# Fitting a nanobody to a helical face of a DUF4406 protein

The surface this nanobody covers is built from helices, where aromatic and aliphatic side chains lie among acidic and polar ones. It belongs to a DUF4406 domain-containing protein from an unclassified Flavobacterium, and the sequence shown may be a single domain of that protein.

Target sequence: MKQSIYIAGKVTGLDFEEVTAKFQEAETMLLEQNWKTIVNPIKLINNPAEEWHTAMEKCLAALTNCEAIYMLPCSVDSPGAKLELQFAMDNNIDIYYELENLEVEPEIL

Starting nanobody: QVQLQESGGGLVQPGGSLRLSCAASGTSSSFLLSGWYRQAPGKERELVASIFGKSTVFYAESVEGRFTISRDNVKNTLYLQMNSLKPEDTAMYYCRDYISQSWGQGTQVTVSS

The predicted pose of the binder on its target:
Amino acid sequence: MKQSIYIAGKVTGLDFEEVTAKFQEAETMLLEQNWKTIVNPIKLINNPAEEWHTAMEKCLAALTNCEAIYMLPCSVDSPGAKLELQFAMDNNIDIYYELENLEVEPEIL
Amino acid sequence: QVQLQESGGGLVQPGGSLRLSCAASGTSSSFLLSGWYRQAPGKERELVASIFGKSTVFYAESVEGRFTISRDNVKNTLYLQMNSLKPEDTAMYYCRDYISQSWGQGTQVTVSS
């Protein structure tokens, strides 16, 4: 049964509006897939100036209460998302990956 | 629900060492998300060290290389090993469990000649 899932991805160093939209898109998709509770870190912290350790403290505490984590493709470049992934592995939290759409233009010739 | 009790504080000379312990009782976590804070007179409580999950640790710059946070999952106890103590380390030291948002009562560390 799909109860609770946490969205992980890169936040630091990115435009806040773009990050907000990216996480909202993921949240919307997870709602459509019948997850009852979606933890969106952008909404959880609700402060782009929040100090990193304090933000991570809150996010990991919320992740502890989730049964699953949803890894956005950008998470590969995020120290925070990598920590959340390791935490999930260590605590038997189910791991789901969003696959990145990769388009490779065909060679003409 | 979670009750935390610190111990191991005391009076020590500069350059000395102390080991703080924090024991949990009740329906406690395993200190999976936990840390040590301190508060000197007239100052706000500040982070000293934290441990997230299995092996991820963070230290305040002022204590890095001198203090070591650890835990014993069997005893359900959080530790802070404090070496090369300085007068500036004088404070009341508190443990915190981030999951339950619980604080201990504190243990006084005084570094003075």

All structures and binding changes here come from computer prediction, with no laboratory measurement. Residues are numbered sequentially along each chain, not by an antibody scheme, and CDR1 to CDR3 are the nanobody's binding loops. Each trial mutates the working design, the best nanobody so far, and is compared with it. Target residues are marked as such; all others are the binder's.

## Trial 1

Problem: What does G53T do in CDR2?

Solution: Computed binding stays about level, so the mutation is not kept. Gly53 only grazes target Phe87, whereas threonine rests against target Gln86 and Phe87, and the backbone of Lys54 gains a hydrogen bond to target Asp90. The added contacts bring no evident benefit.

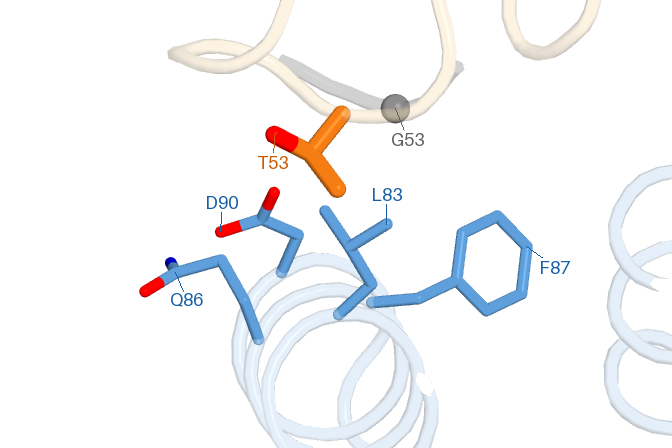
G53T near target Gln86, Phe87 and Asp90, with the old side chain in gray, the new one in orange and target residues in blue. The close-ups each come from a single predicted structure, whose polar contacts are dashed; only those that persist from model to model count as bonds in the text.

## Trial 2

Problem: How does K54Y+T56F+Y98E, spanning CDR2 and CDR3, compare?

Solution: It scores below the working design and is dropped. Lys54, Thr56 and Tyr98 lie against target Asp90, Leu83 and Glu57, respectively, but the variant has no reliable placement. Glu98 might repel target Glu57, although either new aromatic ring could also contribute.

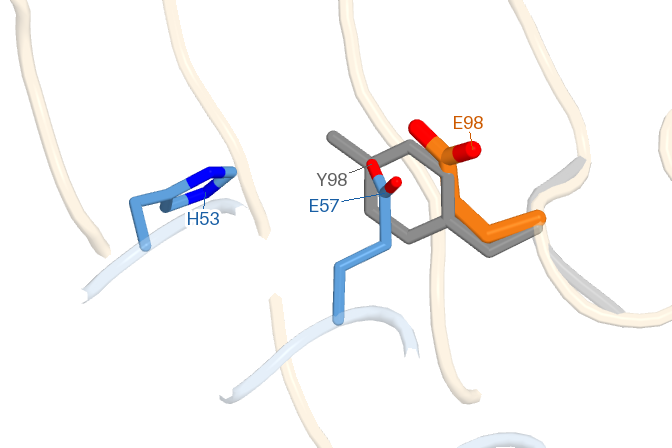
Y98E overlaid on the earlier pose, beside target His53 and Glu57.

## Trial 3

Problem: What happens when F52L replaces a CDR2 ring with a branched side chain?

Solution: The modelled interaction gets stronger, and this becomes the working design. Phe52 spreads across target His53, Met56, Glu57 and Leu60, while leucine touches only Leu60. Shedding contacts does not itself explain a gain, but the smaller hydrophobic group may let its neighbours settle more comfortably.

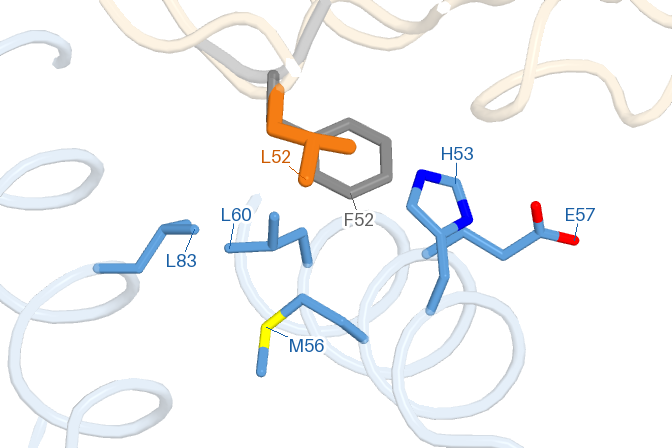
F52L among target His53, Met56, Glu57 and Leu60.

## Trial 4

Problem: Each mutation in L33V+K54R+T56I is fairly conservative; what do they do together?

Solution: Computed binding falls sharply, and the set is discarded. In the working design, Leu33 sits on target Leu60 and Phe87, Lys54 hydrogen-bonds to the backbone of target Asp90, and Thr56 meets target Leu83. The variant cannot be positioned with confidence. Valine may be too short for leucine's job, but its effect is not isolated.

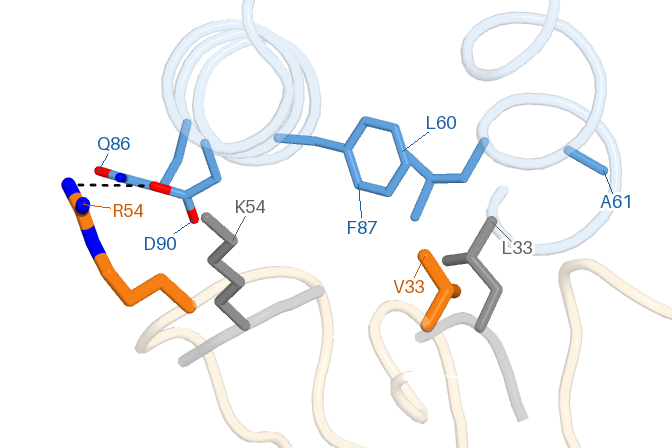
L33V and K54R with target Leu60, Phe87 and Asp90.

## Trial 5

Problem: How does L32F fare in CDR1?

Solution: It is predicted to be very damaging, so Leu32 stays. Leucine leans on target Phe87, and a second aromatic ring might seem a natural partner there. Yet no dependable complex emerges, perhaps because the rigid ring cannot fit the available space.

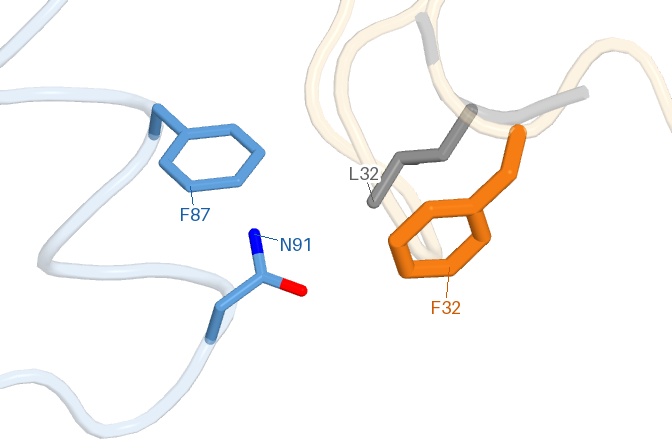
L32F beside target Phe87 and Asn91.

## Trial 6

Problem: What follows from S50H in CDR2?

Solution: The variant scores far below the working design and is set aside. Ser50 hydrogen-bonds to target His53, whereas the mutant's binding mode is uncertain. Histidine can form hydrogen bonds too, so bulk or geometry is the likelier obstacle.

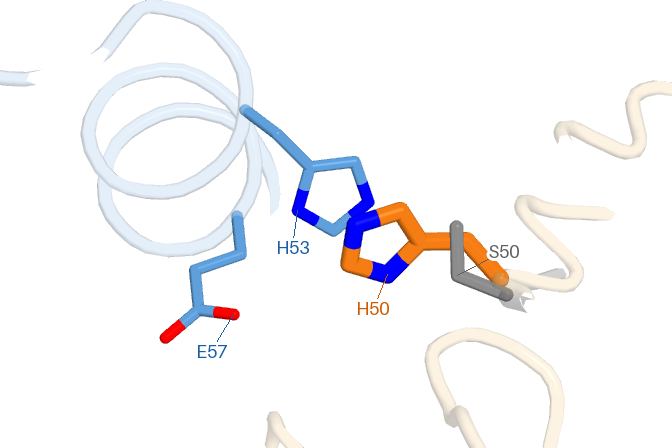
S50H overlaid on the earlier pose, near target His53 and Glu57.

## Trial 7

Problem: K54R+F58Y+I99V keeps each side chain in its chemical family; how does it compare?

Solution: It is expected to be a much weaker binder and is not retained. Lys54 engages target Asp90, Phe58 rests on target His53, and Ile99 touches target Thr64; none of their replacements can be placed reliably. K54R also appears in trial 4, which makes it a suspect without proving it responsible.

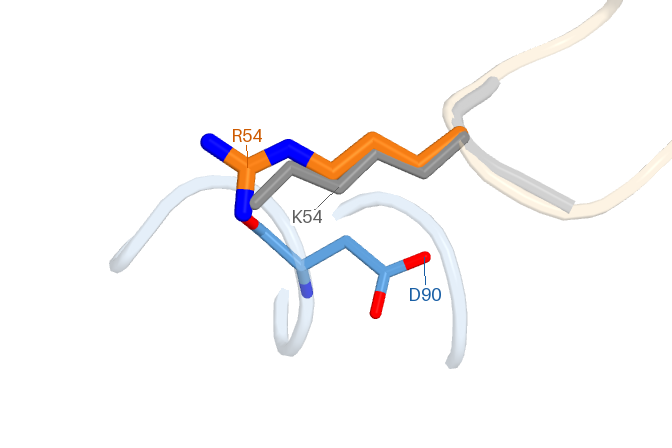
K54R overlaid on the earlier pose, next to target Asp90.

## Trial 8

Problem: What does L32H+L52W+Y98N, with a mutation in each loop, do?

Solution: Computed binding goes down, and the working design stands. His32 only brushes target Phe87 and Asn91, where leucine sat against Phe87. The binder's Trp52 extends beyond target Leu60 to His53, Met56 and Glu57, much as phenylalanine did. Asn98 trades tyrosine's packing on target His53 and Glu57 for a hydrogen bond to Glu57, and Thr56 loses touch with target Leu83. Broad coverage from position 52 again accompanies a lower score, though the three effects cannot be separated.

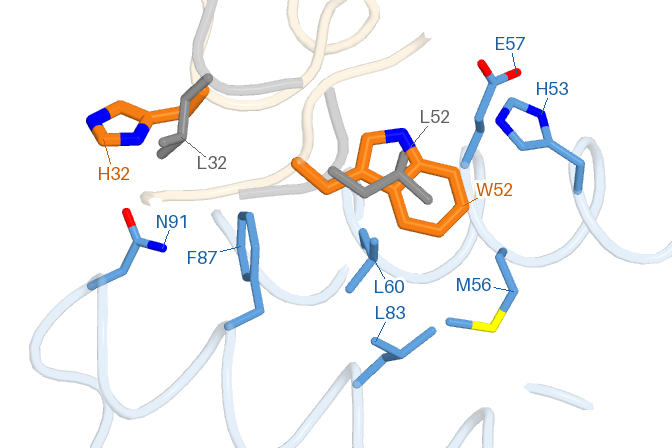
L52W and L32H with target His53, Met56, Glu57, Leu60, Phe87 and Asn91.

## Trial 9

Problem: What is the effect of the polar substitutions L52Q+Y98N+I99T?

Solution: The modelled interaction gets much weaker, so they are left behind. Leu52 covers target Leu60, Tyr98 covers target His53 and Glu57, and Ile99 covers target Thr64. The variant lacks a convincing pose, possibly because it gives up too much nonpolar surface at once.

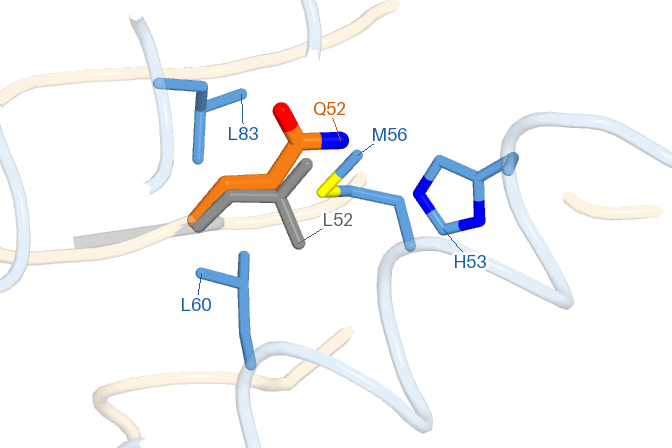
L52Q overlaid on the earlier pose, near target Leu60 and Leu83.

## Trial 10

Problem: What happens when L33G removes a CDR1 side chain?

Solution: Computed binding drops steeply, and Leu33 is kept. Leucine bridges target Leu60 and Phe87, and with glycine the complex is no longer well defined. The mutation probably leaves a hydrophobic gap and may also loosen the loop.

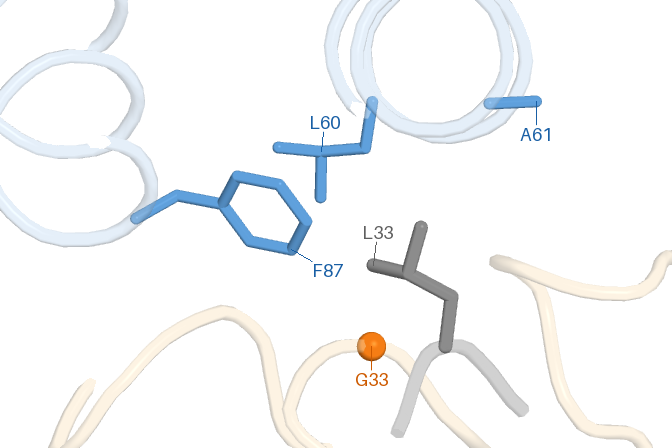
L33G with target Leu60, Ala61 and Phe87.

## Trial 11

Problem: How does R96H affect the design in CDR3?

Solution: It is predicted to be highly damaging and is rejected. Arg96 forms a salt bridge with target Glu57, while the mutant has no trustworthy pose. Histidine is shorter and mostly uncharged at neutral pH, so it probably cannot maintain that pairing.

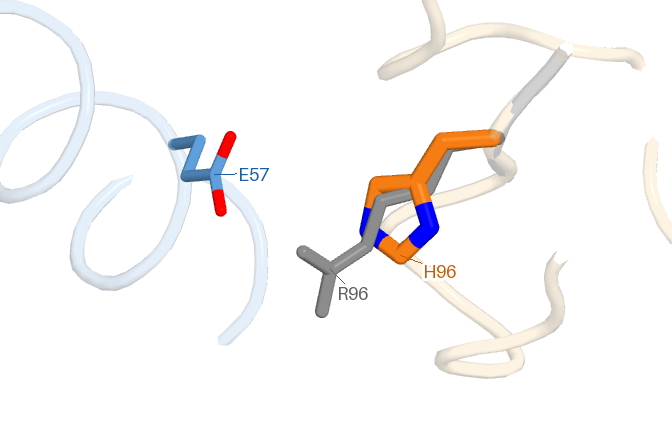
R96H overlaid on the earlier pose, beside target Glu57.

## Trial 12

Problem: Where does S50Q+K54H+I99Y rank?

Solution: It scores far below the working design, which is unchanged. The mutations replace the residues that hydrogen-bond to target His53 and Asp90 and the one that touches target Thr64. Their new contacts are unresolved. Crowding at position 50 would agree with trial 6, but any of the three could be responsible.

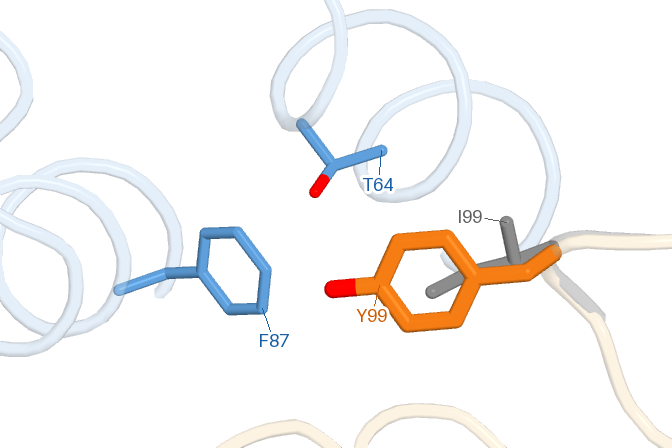
I99Y overlaid on the earlier pose, near target Thr64 and Phe87.

## Trial 13

Problem: What comes of L33Y+S50E+F58H in CDR1 and CDR2?

Solution: The variant is expected to bind far more weakly and is dropped. Leu33 contacts target Leu60 and Phe87, while Ser50 and Phe58 both meet target His53. With no secure placement for the variant, one can only infer that Tyr33 may be too bulky or that Glu50 may sit too near target Glu57.

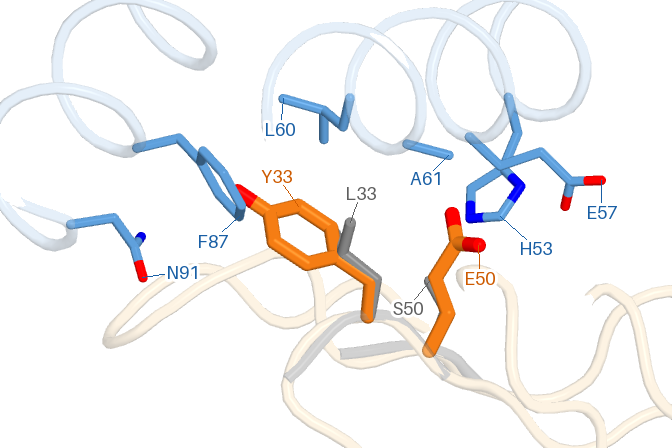
L33Y and S50E overlaid on the earlier pose, with target His53, Glu57, Leu60 and Phe87.

## Trial 14

Problem: What does a positive charge from Y98K do in CDR3?

Solution: Computed binding goes down a long way, so Tyr98 remains. Tyrosine lies against target His53 and Glu57. Lysine could in principle pair with that glutamate, but no firm pose results, suggesting that charge cannot substitute for the ring's flat surface.

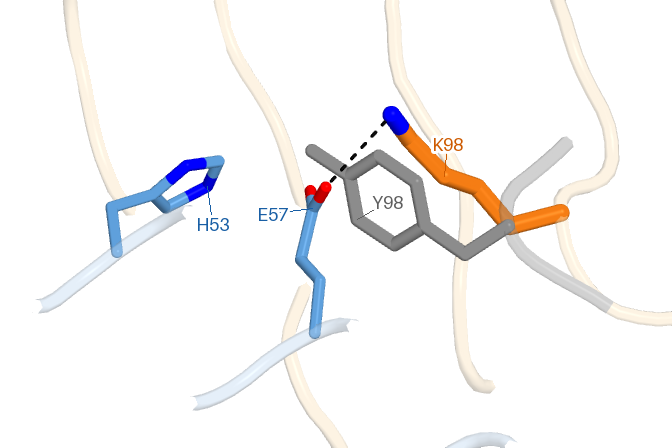
Y98K beside target His53 and Glu57.

## Trial 15

Problem: How does L32Q+F58L+R96K, touching every loop, compare?

Solution: The modelled interaction gets much stronger, and all three mutations enter the working design. Gln32 keeps leucine's contact with target Phe87 and adds a hydrogen bond to target Asn91. Leu58 rests on target Trp52, whereas phenylalanine rested on target His53. Lys96 preserves the salt bridge to target Glu57. The unchanged Ser55 now also touches target Gln86 and hydrogen-bonds to target Asp90. The added polar contacts plausibly help, but no single mutation can claim the gain.

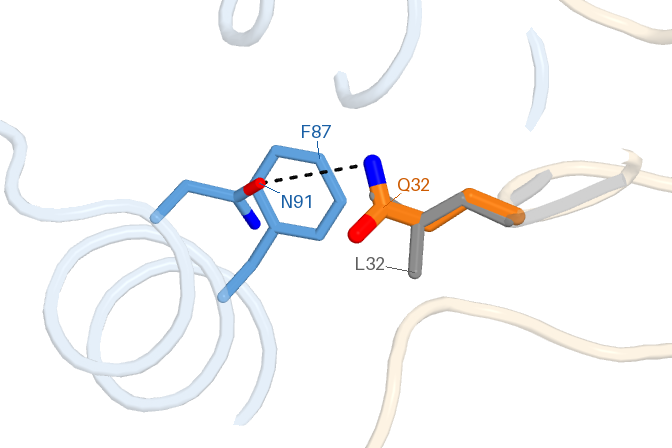
L32Q with target Phe87 and Asn91.

## Trial 16

Problem: L52N puts an amide of similar size in CDR2; what is the result?

Solution: It scores far below the working design, and Leu52 is retained. Leucine now contacts both Leu60 and Leu83 of the target, while the mutant's position is unclear. Burying an amide against these leucines would probably cost it its hydrogen bonds to water with little in return.

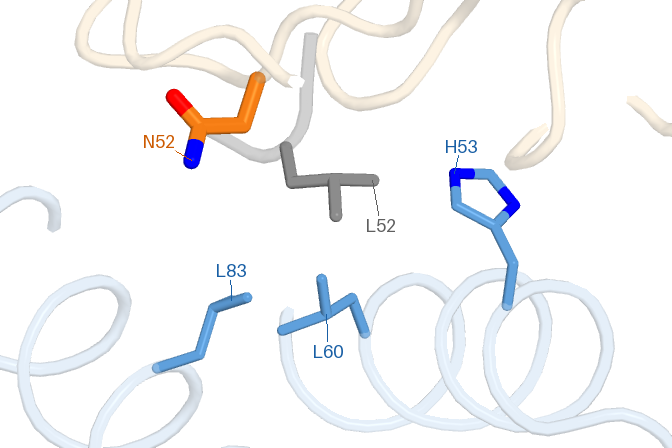
L52N overlaid on the earlier pose, near target His53, Leu60 and Leu83.

## Trial 17

Problem: What does Y98D do in CDR3?

Solution: It is predicted to be strongly damaging and is not carried forward. Tyrosine's packing on target His53 and Glu57 gives way to an unresolved interface. Repulsion from Glu57 may contribute, but lysine also fares badly here, so loss of the ring is the more general explanation.

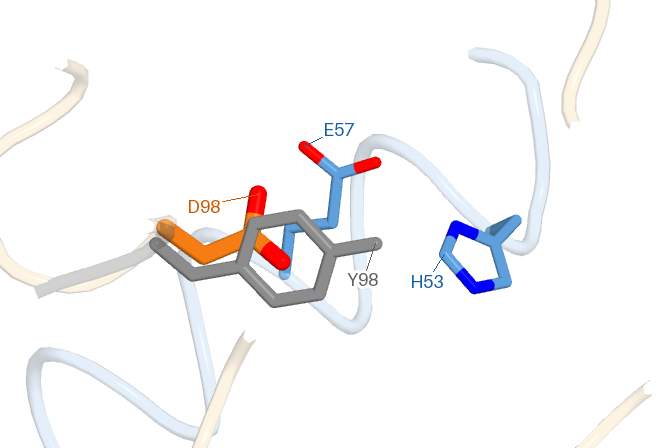
Y98D overlaid on the earlier pose, beside target His53 and Glu57.

## Trial 18

Problem: How does the design respond to L33F in CDR1?

Solution: Computed binding falls substantially, so Leu33 stays. Leucine spans target Leu60 and Phe87, whereas phenylalanine meets target Leu83, Gln86 and Phe87 in a shifted pose. Tyr37, Ser50 and Leu52 pick up packing on target Glu57, His53 and Trp52, respectively. However, Gln32 loses target Phe87 and Asn91, and Leu52 leaves target Leu60. The larger ring seems to push the nanobody into a poorer fit.

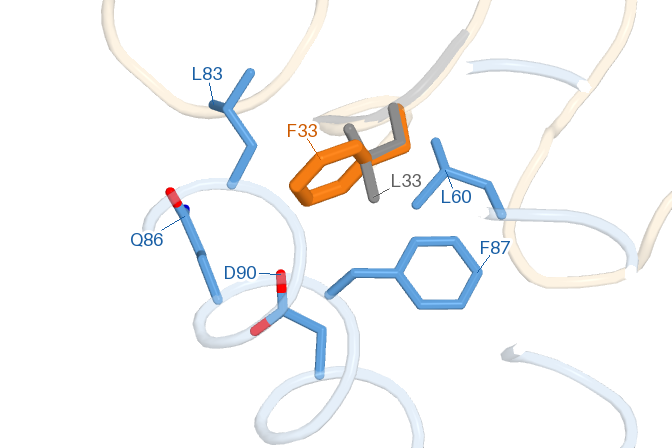
L33F with target Leu60, Leu83, Gln86 and Phe87, the old binder overlaid on the new pose.

## The resulting design

The best design overall comes from trial 15 and carries L32Q+F52L+F58L+R96K. It scores far above the starting nanobody, and its predicted interface is moderately confident.

Final sequence: QVQLQESGGGLVQPGGSLRLSCAASGTSSSFQLSGWYRQAPGKERELVASILGKSTVLYAESVEGRFTISRDNVKNTLYLQMNSLKPEDTAMYYCKDYISQSWGQGTQVTVSS

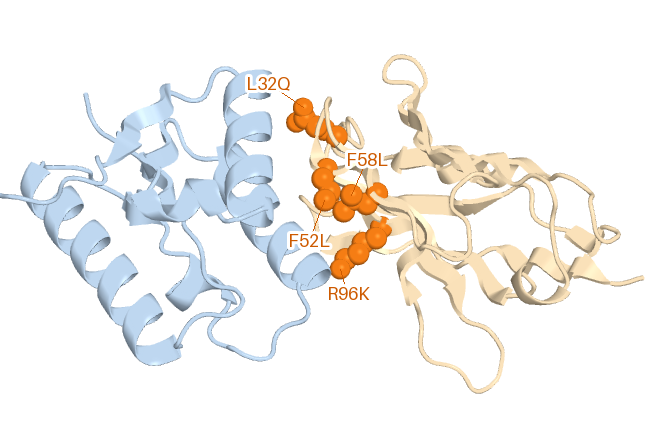
The whole final complex, with the target in pale blue, the binder in pale orange and side chains that differ from the start as orange spheres.

## What this target wants from a binder

The predictions favor medium-sized aliphatic side chains over target Leu60, Leu83 and Phe87, supplied by Leu33 and Leu52. Around target His53 and Glu57, they favor a small hydrogen-bonding Ser50, an aromatic Tyr98 and a long, positively charged side chain at position 96. Framework residues Tyr37 and Leu47 also contact this patch but are untested.

At the polar edge, Gln32 reaches target Asn91, Lys54 engages target Asp90, and Ser55 hydrogen-bonds to target Gln86 and Asp90. Thr56, Leu58 and Ile99 complete the packing on target Leu83, Trp52 and Thr64. These positions give less certain guidance, since Ser55 is never mutated and the other residues are introduced or replaced mostly in combinations.

The predictions argue against phenylalanine at binder positions 32 and 33, glycine at 33, bulk at 50, an amide at 52, histidine at 96 and a charge of either sign at 98. On this surface, they favor a close match of size and chemistry over simply adding contacts.